How can an antibody grip a surface where acidic and basic side chains lie among small nonpolar ones? Charges need partners to offset the water they lose, while nonpolar groups need a close fit. The target posing this problem is a BlaI/MecI/CopY family transcriptional regulator from Actinomycetes.

Target sequence: MSSSVRPSALAGRYGPLELRVMECVWRDALPDVRTVHSVLVRHGSEVAYSTVKTIMERLVIKGELSREREGRRFVYAPVRTRAETEALVTRGAVDELLDRHGDLAVSFFVDRARQDPAQLARLRRMLREMEAEDGDG

Starting antibody Fv: VH: QVQLVQSGAEVKKPGASVKVSCKASGYSFTDGAIQWVRQAPGQGLEWMGEIDLYDGTTEYTENFKDRVTMTRDTSTSTVYMELSSLRSEDTAVYYCARRVIRPLPGKLRMVWGQGTLVTVSS VL: DIQMTQSPSSLSASVGDRVTITCGASENIDKVLNWYQQKPGKAPKLLIYGASSLADGVPSRFSGSGSGTDFTLTISSLQPEDFATYYCQNILSPPRTFGQGTKVEIK

Predicted structure:
Amino acid sequence: MSSSVRPSALAGRYGPLELRVMECVWRDALPDVRTVHSVLVRHGSEVAYSTVKTIMERLVIKGELSREREGRRFVYAPVRTRAETEALVTRGAVDELLDRHGDLAVSFFVDRARQDPAQLARLRRMLREMEAEDGDG
Amino acid sequence: QVQLVQSGAEVKKPGASVKVSCKASGYSFTDGAIQWVRQAPGQGLEWMGEIDLYDGTTEYTENFKDRVTMTRDTSTSTVYMELSSLRSEDTAVYYCARRVIRPLPGKLRMVWGQGTLVTVSS
Amino acid sequence: DIQMTQSPSSLSASVGDRVTITCGASENIDKVLNWYQQKPGKAPKLLIYGASSLADGVPSRFSGSGSGTDFTLTISSLQPEDFATYYCQNILSPPRTFGQGTKVEIK
Repeated sequence: MSSSVRPSALAGRYGPLELRVMECVWRDALPDVRTVHSVLVRHGSEVAYSTVKTIMERLVIKGELSREREGRRFVYAPVRTRAETEALVTRGAVDELLDRHGDLAVSFFVDRARQDPAQLARLRRMLREMEAEDGDG
Repeated sequence: QVQLVQSGAEVKKPGASVKVSCKASGYSFTDGAIQWVRQAPGQGLEWMGEIDLYDGTTEYTENFKDRVTMTRDTSTSTVYMELSSLRSEDTAVYYCARRVIRPLPGKLRMVWGQGTLVTVSS
Repeated sequence: DIQMTQSPSSLSASVGDRVTITCGASENIDKVLNWYQQKPGKAPKLLIYGASSLADGVPSRFSGSGSGTDFTLTISSLQPEDFATYYCQNILSPPRTFGQGTKVEIK
């Protein structure tokens, strides 16, 4: 068993501070701008409250956070989990490669799998499973 | 439905180790953190530590750091808390807990395991 | 480490009473604090997060207030089902310490 460690797929979706905000909200129960700001400052970020507020409001506009009014303030929640967001980004990247390059992109994925016997075996298993499903379907 | 299901009660002798499991279902396992909290009979809640489900990093209370190990197994959606060098004062109910954030607008929930009684006696 | 001190340790009240429980933090935790309810033999249940936000499904008679080092949980009109022990918790940073608990007994 090996840990799957990969570069953050989310760096292209979020700026650095946006990502830190999203990570706080995904990890902890932080309902509002003030609590997110407090956690960021406690962990060493030099960021103003107004900056965090602007970021969180922008993340709502982008559909990354949702909010509800609770009395005189807003409470926030992420629209998707971190895992769901990574899946979205990864699918989009794969779709873009296939759209732009078609067969060439497929050949690169196959070539990369051939260089790793474990990945090649996995790919072969996936193809056998797909063929069995098509036959039944 | 999000659930955390813990392993069954255990009876241990002083000096032994115990490994409590906490299996998650209903939501993505790789989001958030699992906290471990214990409660000795008639006592309050004591935070032991947490493990980040995304990257596996851990934080432990100083009192436990030399005796506790928290791990995760993403293939089985299970976290483990192992406490070694058990003493009678480690007799407690051990809980795992996590927060749940829904994709639709809504309020925060936390999900707690049912608790695992660990009894340490000679 | 941040220490959390609850007061009182226990109280008795009648149905309909307003009940107030306090929690003091040993250093400034802004509003990064949760409140929990625990009934005998059960796991704790989240009531309040971020000092004042109600968790999902929590009745509006519960409210939280405070910031910095002084926090309050209020039950505006005590109900029979509110017999329980209540805990505050530091969420600002690990270790995420709990208060000692406040037991609420209903006459």

Binder residues are marked HC (heavy chain) or LC (light chain), unmarked residues are the target's, and numbering is sequential along each chain. All structures and effects on binding are computed, not measured. Each mutant is compared with the reference, the best design up to that point.

What does LC K31L/S52P do in CDR-L1 and CDR-L2? It is predicted to improve binding and becomes the reference. The lysine lay against R34; leucine keeps that contact and adds T35, perhaps benefiting from the removal of a positive charge beside an arginine. The serine only grazed R73, and proline has no lasting contact. Their separate contributions are unknown.

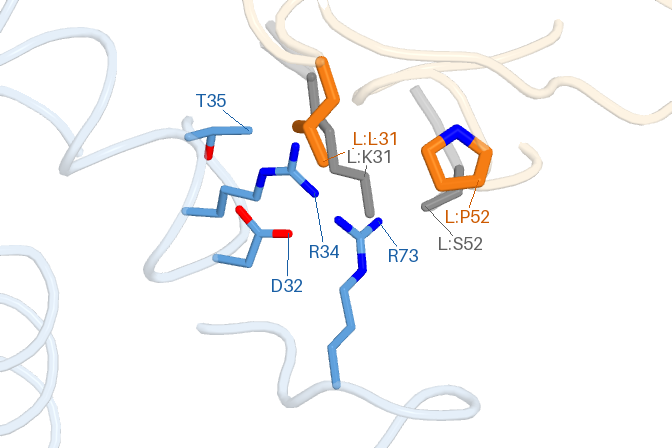
LC K31L/S52P near D32, R34, T35 and R73, with old side chains gray, new ones orange and target residues blue. Here and below, any dashes link polar atoms that lie close in one sampled model; only those that persist from model to model count as bonds in the text.

How does HC D31F/L108I, in CDR-H1 and CDR-H3, compare? It is predicted to be neutral, so the reference stays. Phenylalanine trades the aspartate's hydrogen bonds to the R82 and A83 backbone for packing against W26 and P78, while still touching T81. Isoleucine rests on P31, where leucine only brushed A29. Gains and losses may cancel.

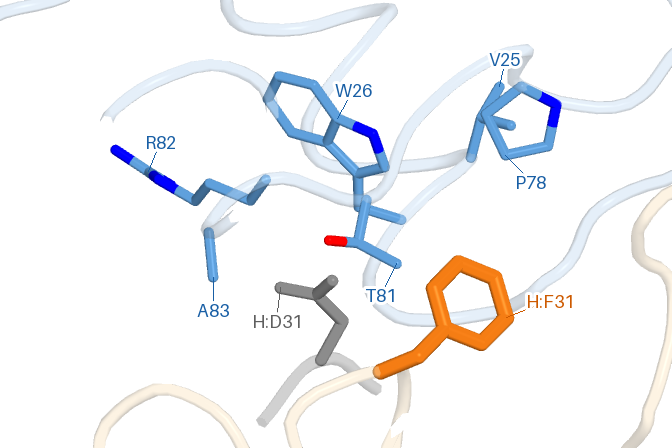
HC D31F with V25, W26, P78, T81, R82 and A83.

What happens with HC G106F in CDR-H3? The modelled interaction gets stronger, and this replacement is carried forward. Glycine scarcely reached E68 and V75. Phenylalanine lies across S66, R67, E68, V75, Y76 and A77, and its backbone hydrogen-bonds to E68. The ring probably covers strand surface that glycine left bare.

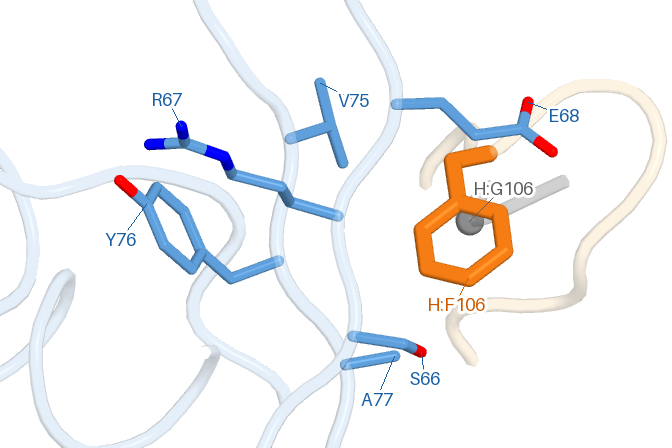
HC G106F with S66, R67, E68, V75, Y76 and A77.

Does HC R102K, in the same loop, make a difference? Predicted binding is essentially unchanged, and the reference stands. Neither side chain holds a steady contact with the target, and both are positive, which may explain the tolerance.

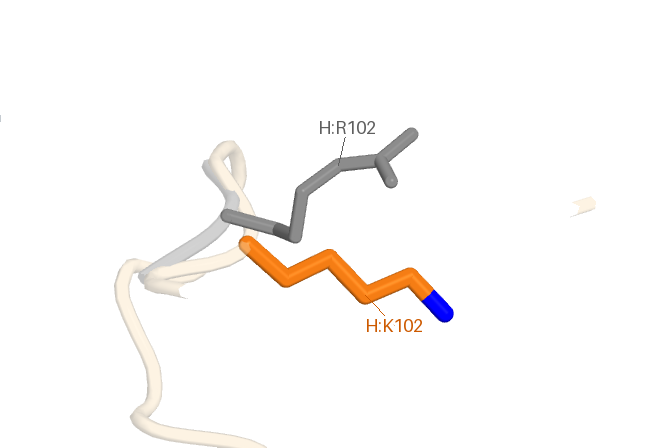
HC R102K, with no target residue close enough to be drawn.

What follows from HC G32V/Y54M in CDR-H1 and CDR-H2? It is expected to reduce affinity greatly and is dropped. In the reference, the glycine shares a backbone hydrogen bond with W26, while the tyrosine lies against R82 and E86 and hydrogen-bonds to the latter. Valine could crowd the backbone, and methionine lacks the hydroxyl, but the mutant cannot be placed reliably, so both explanations are tentative.

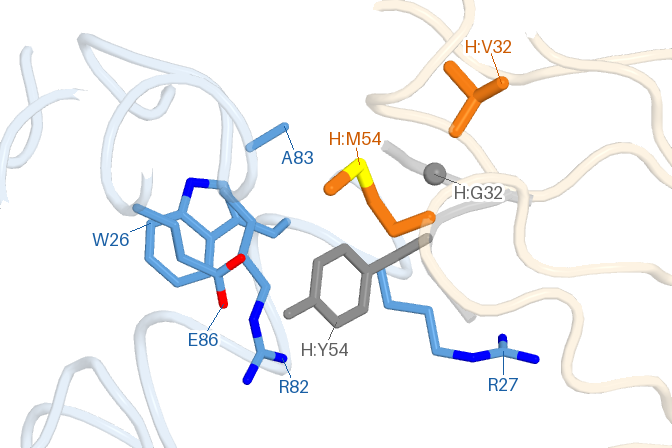
HC G32V/Y54M laid onto the earlier design's pose, with W26, R27, R82, A83 and E86.

What is the effect of HC R99K in CDR-H3? It is predicted to bind worse and is not kept. Arginine forms both a salt bridge with D28 and a hydrogen bond to its backbone; lysine retains only the hydrogen bond. Charge alone seems insufficient, perhaps because arginine's longer, forked side chain can reach both partners.

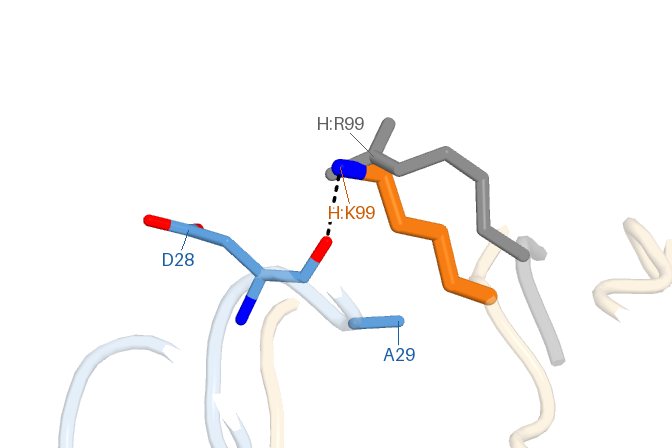
HC R99K with D28 and A29.

How does the CDR-H3 pair HC L104S/K107Y fare? It is expected to enhance affinity and becomes the reference. Leucine hardly met E68, whereas serine hydrogen-bonds to S66. Tyrosine gives up the lysine's salt bridge with E70 and finds no steady partner. Nearby, HC I101 gains P78, HC P103 gains A77, and HC F106 exchanges S66 and R67 for P31, although the HC G32 bond to W26 goes. The loop may sit better overall, but neither replacement can be credited alone.

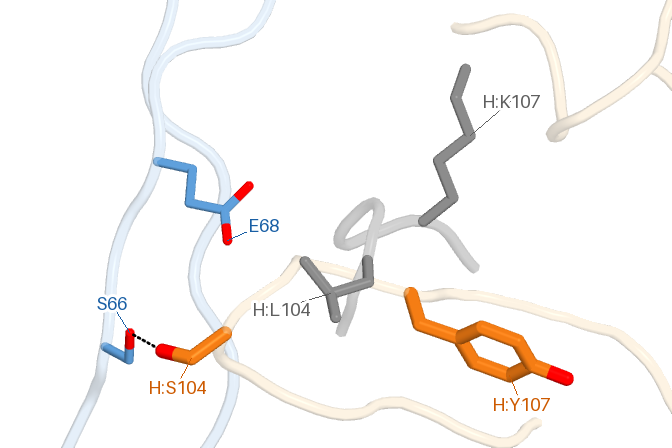
HC L104S/K107Y with S66 and E68, the old binder laid onto the new pose.

What about LC Y49E/L92D, in the framework and CDR-L3? It is predicted to be strongly deleterious and is discarded. Tyrosine covered P31 and hydrogen-bonded to E70; glutamate only skims A29 and P31. Aspartate gains a salt bridge with R42 but loses the leucine's packing against S38 and V39. Several CDR-H3 contacts also disappear. The new ion pair apparently cannot repay these losses.

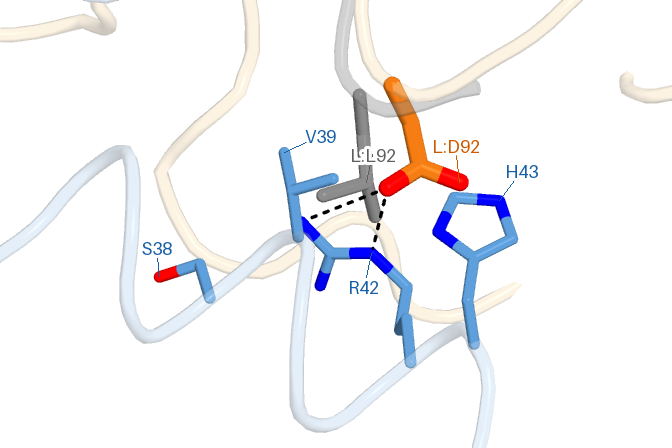
LC L92D with S38, V39, R42 and H43.

Where does HC F106Y with LC S93N, in CDR-H3 and CDR-L3, lead? The modelled interaction gets weaker, so the reference remains. Tyrosine keeps the phenylalanine's strand contacts but loses P31, as does HC L108. Asparagine still touches R42, without the serine's hydrogen bond. Either change could be responsible.

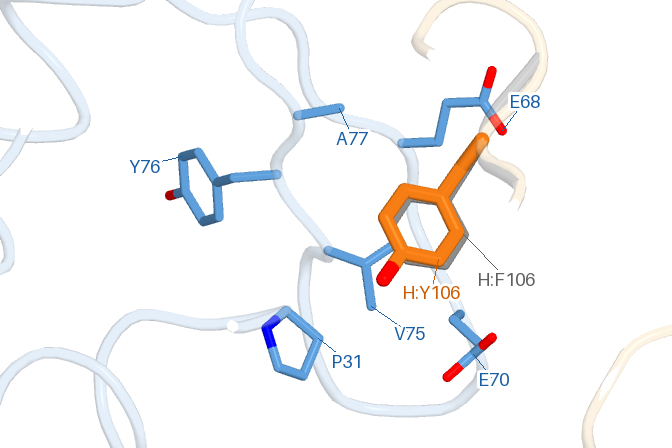
HC F106Y with P31, E68, E70, V75, Y76 and A77.

What results from HC R99D in CDR-H3 together with LC S53Q in CDR-L2? The mutant is predicted to bind far worse and is set aside. Aspartate still touches A29 but loses the arginine's hold on D28, which it may repel. Glutamine fails to reproduce the serine's hydrogen bonds to E70 and R73, and other CDR-H3 contacts fall away. The lysine mutant makes HC position 99 a plausible contributor.

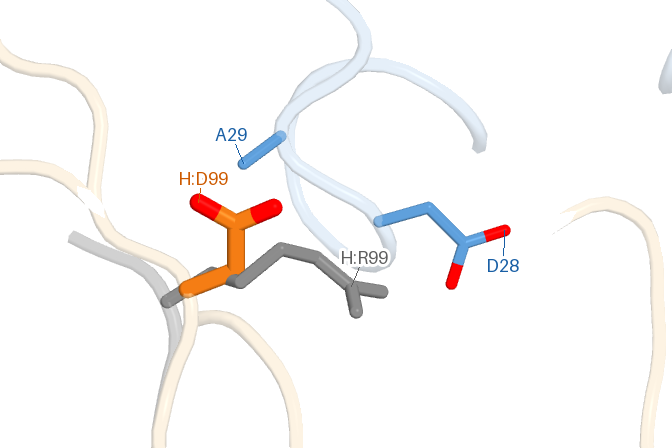
HC R99D with D28 and A29.

How does HC P105D/F106Y behave in CDR-H3? It is predicted to impair binding and is not adopted. Proline only brushed E68, and aspartate makes no stable contact. Tyrosine gains a hydrogen bond to S66 and touches R67, but loses P31, Y76 and the backbone bond to E68; HC S104 loses its own bond to S66. Both tyrosine mutants thus leave P31, suggesting a poor fit for the hydroxyl, though it is never tested alone.

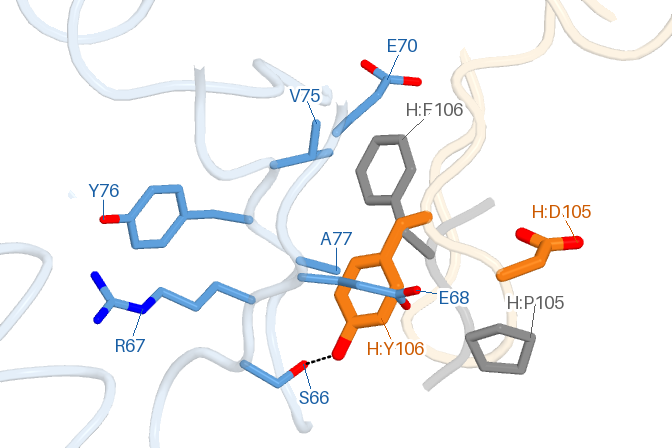
HC P105D/F106Y with S66, R67, E68, E70, V75, Y76 and A77.

What does HC R102A/R109P do to CDR-H3? It is expected to reduce affinity sharply, and the reference is retained. HC position 102 only grazes A77 before and after, and HC position 109 has no steady contact either way, so direct contacts do not explain the result. HC R99, HC P103 and HC F106 each lose some packing, hinting at an altered loop shape.

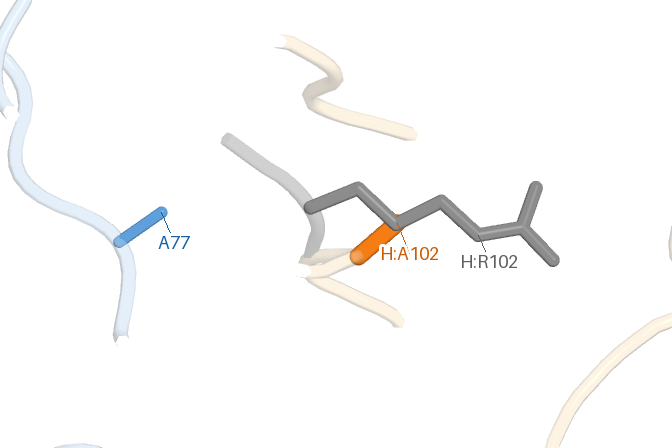
HC R102A with A77.

Does HC S28Q with LC S53L, in CDR-H1 and CDR-L2, change the picture? It is predicted to be neutral and is not carried forward. Glutamine touches T81 as serine did. Leucine packs against R73 in place of hydrogen bonds to E70 and R73, and LC Y49 loses its bond to E70. These polar links seem replaceable here.

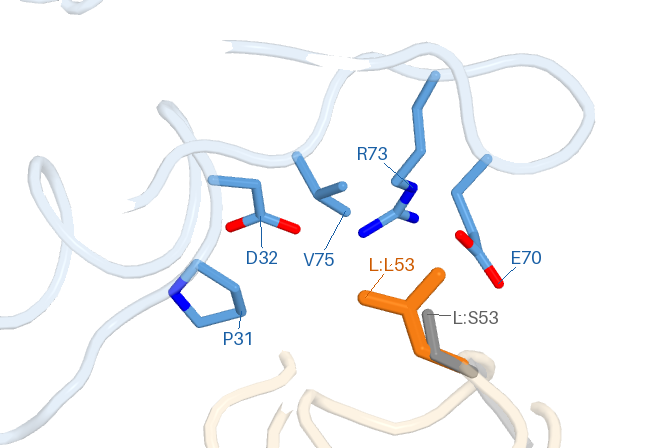
LC S53L with P31, D32, E70, R73 and V75.

What comes of HC R102D with LC L92G, in CDR-H3 and CDR-L3? The modelled interaction gets much weaker, and the mutant is dropped. No trustworthy pose emerges, so the cause is uncertain. Glycine removes the side chain that covered S38, V39 and R42, while aspartate reverses the charge at a position that scarcely touched A77.

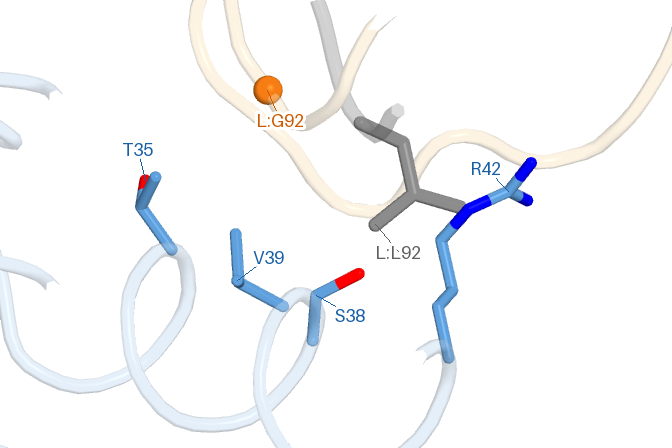
LC L92G with T35, S38, V39 and R42.

The best design overall combines LC K31L/S52P with HC L104S/G106F/K107Y. It is predicted to bind far better than the starting antibody, with a confidently modelled interface.

Final sequence: VH: QVQLVQSGAEVKKPGASVKVSCKASGYSFTDGAIQWVRQAPGQGLEWMGEIDLYDGTTEYTENFKDRVTMTRDTSTSTVYMELSSLRSEDTAVYYCARRVIRPSPFYLRMVWGQGTLVTVSS VL: DIQMTQSPSSLSASVGDRVTITCGASENIDLVLNWYQQKPGKAPKLLIYGAPSLADGVPSRFSGSGSGTDFTLTISSLQPEDFATYYCQNILSPPRTFGQGTKVEIK

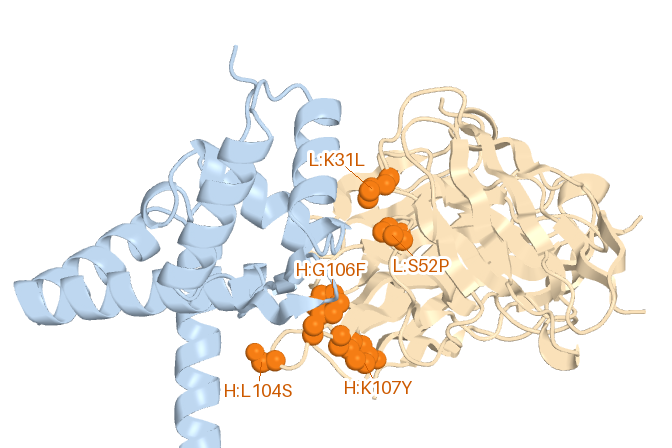
The final complex, with the target pale blue, the binder pale orange and side chains that differ from the start as orange spheres.

The predictions favor nonpolar cover for P31 and the V75–P78 stretch, supplied chiefly by phenylalanine at HC 106 with HC I101 and LC Y49. They favor arginine at HC 99 facing D28. These two HC preferences are isolated by single replacements. Paired changes also support leucine at LC 92 over S38 and V39, leucine at LC 31 beside R34, serine at HC 104 facing S66, and keeping HC G32 and HC Y54. Acidic HC E50, HC D52, LC D30 and LC E27 meet the target's R27, R34 and R42, though none is varied.

The predictions argue against shortening or reversing the charged side chain at HC 99 and, less directly, against tyrosine at HC 106, trading hydrophobic packing for acidic groups, and stripping charge from CDR-H3 or adding proline at its base, even where it makes little direct contact.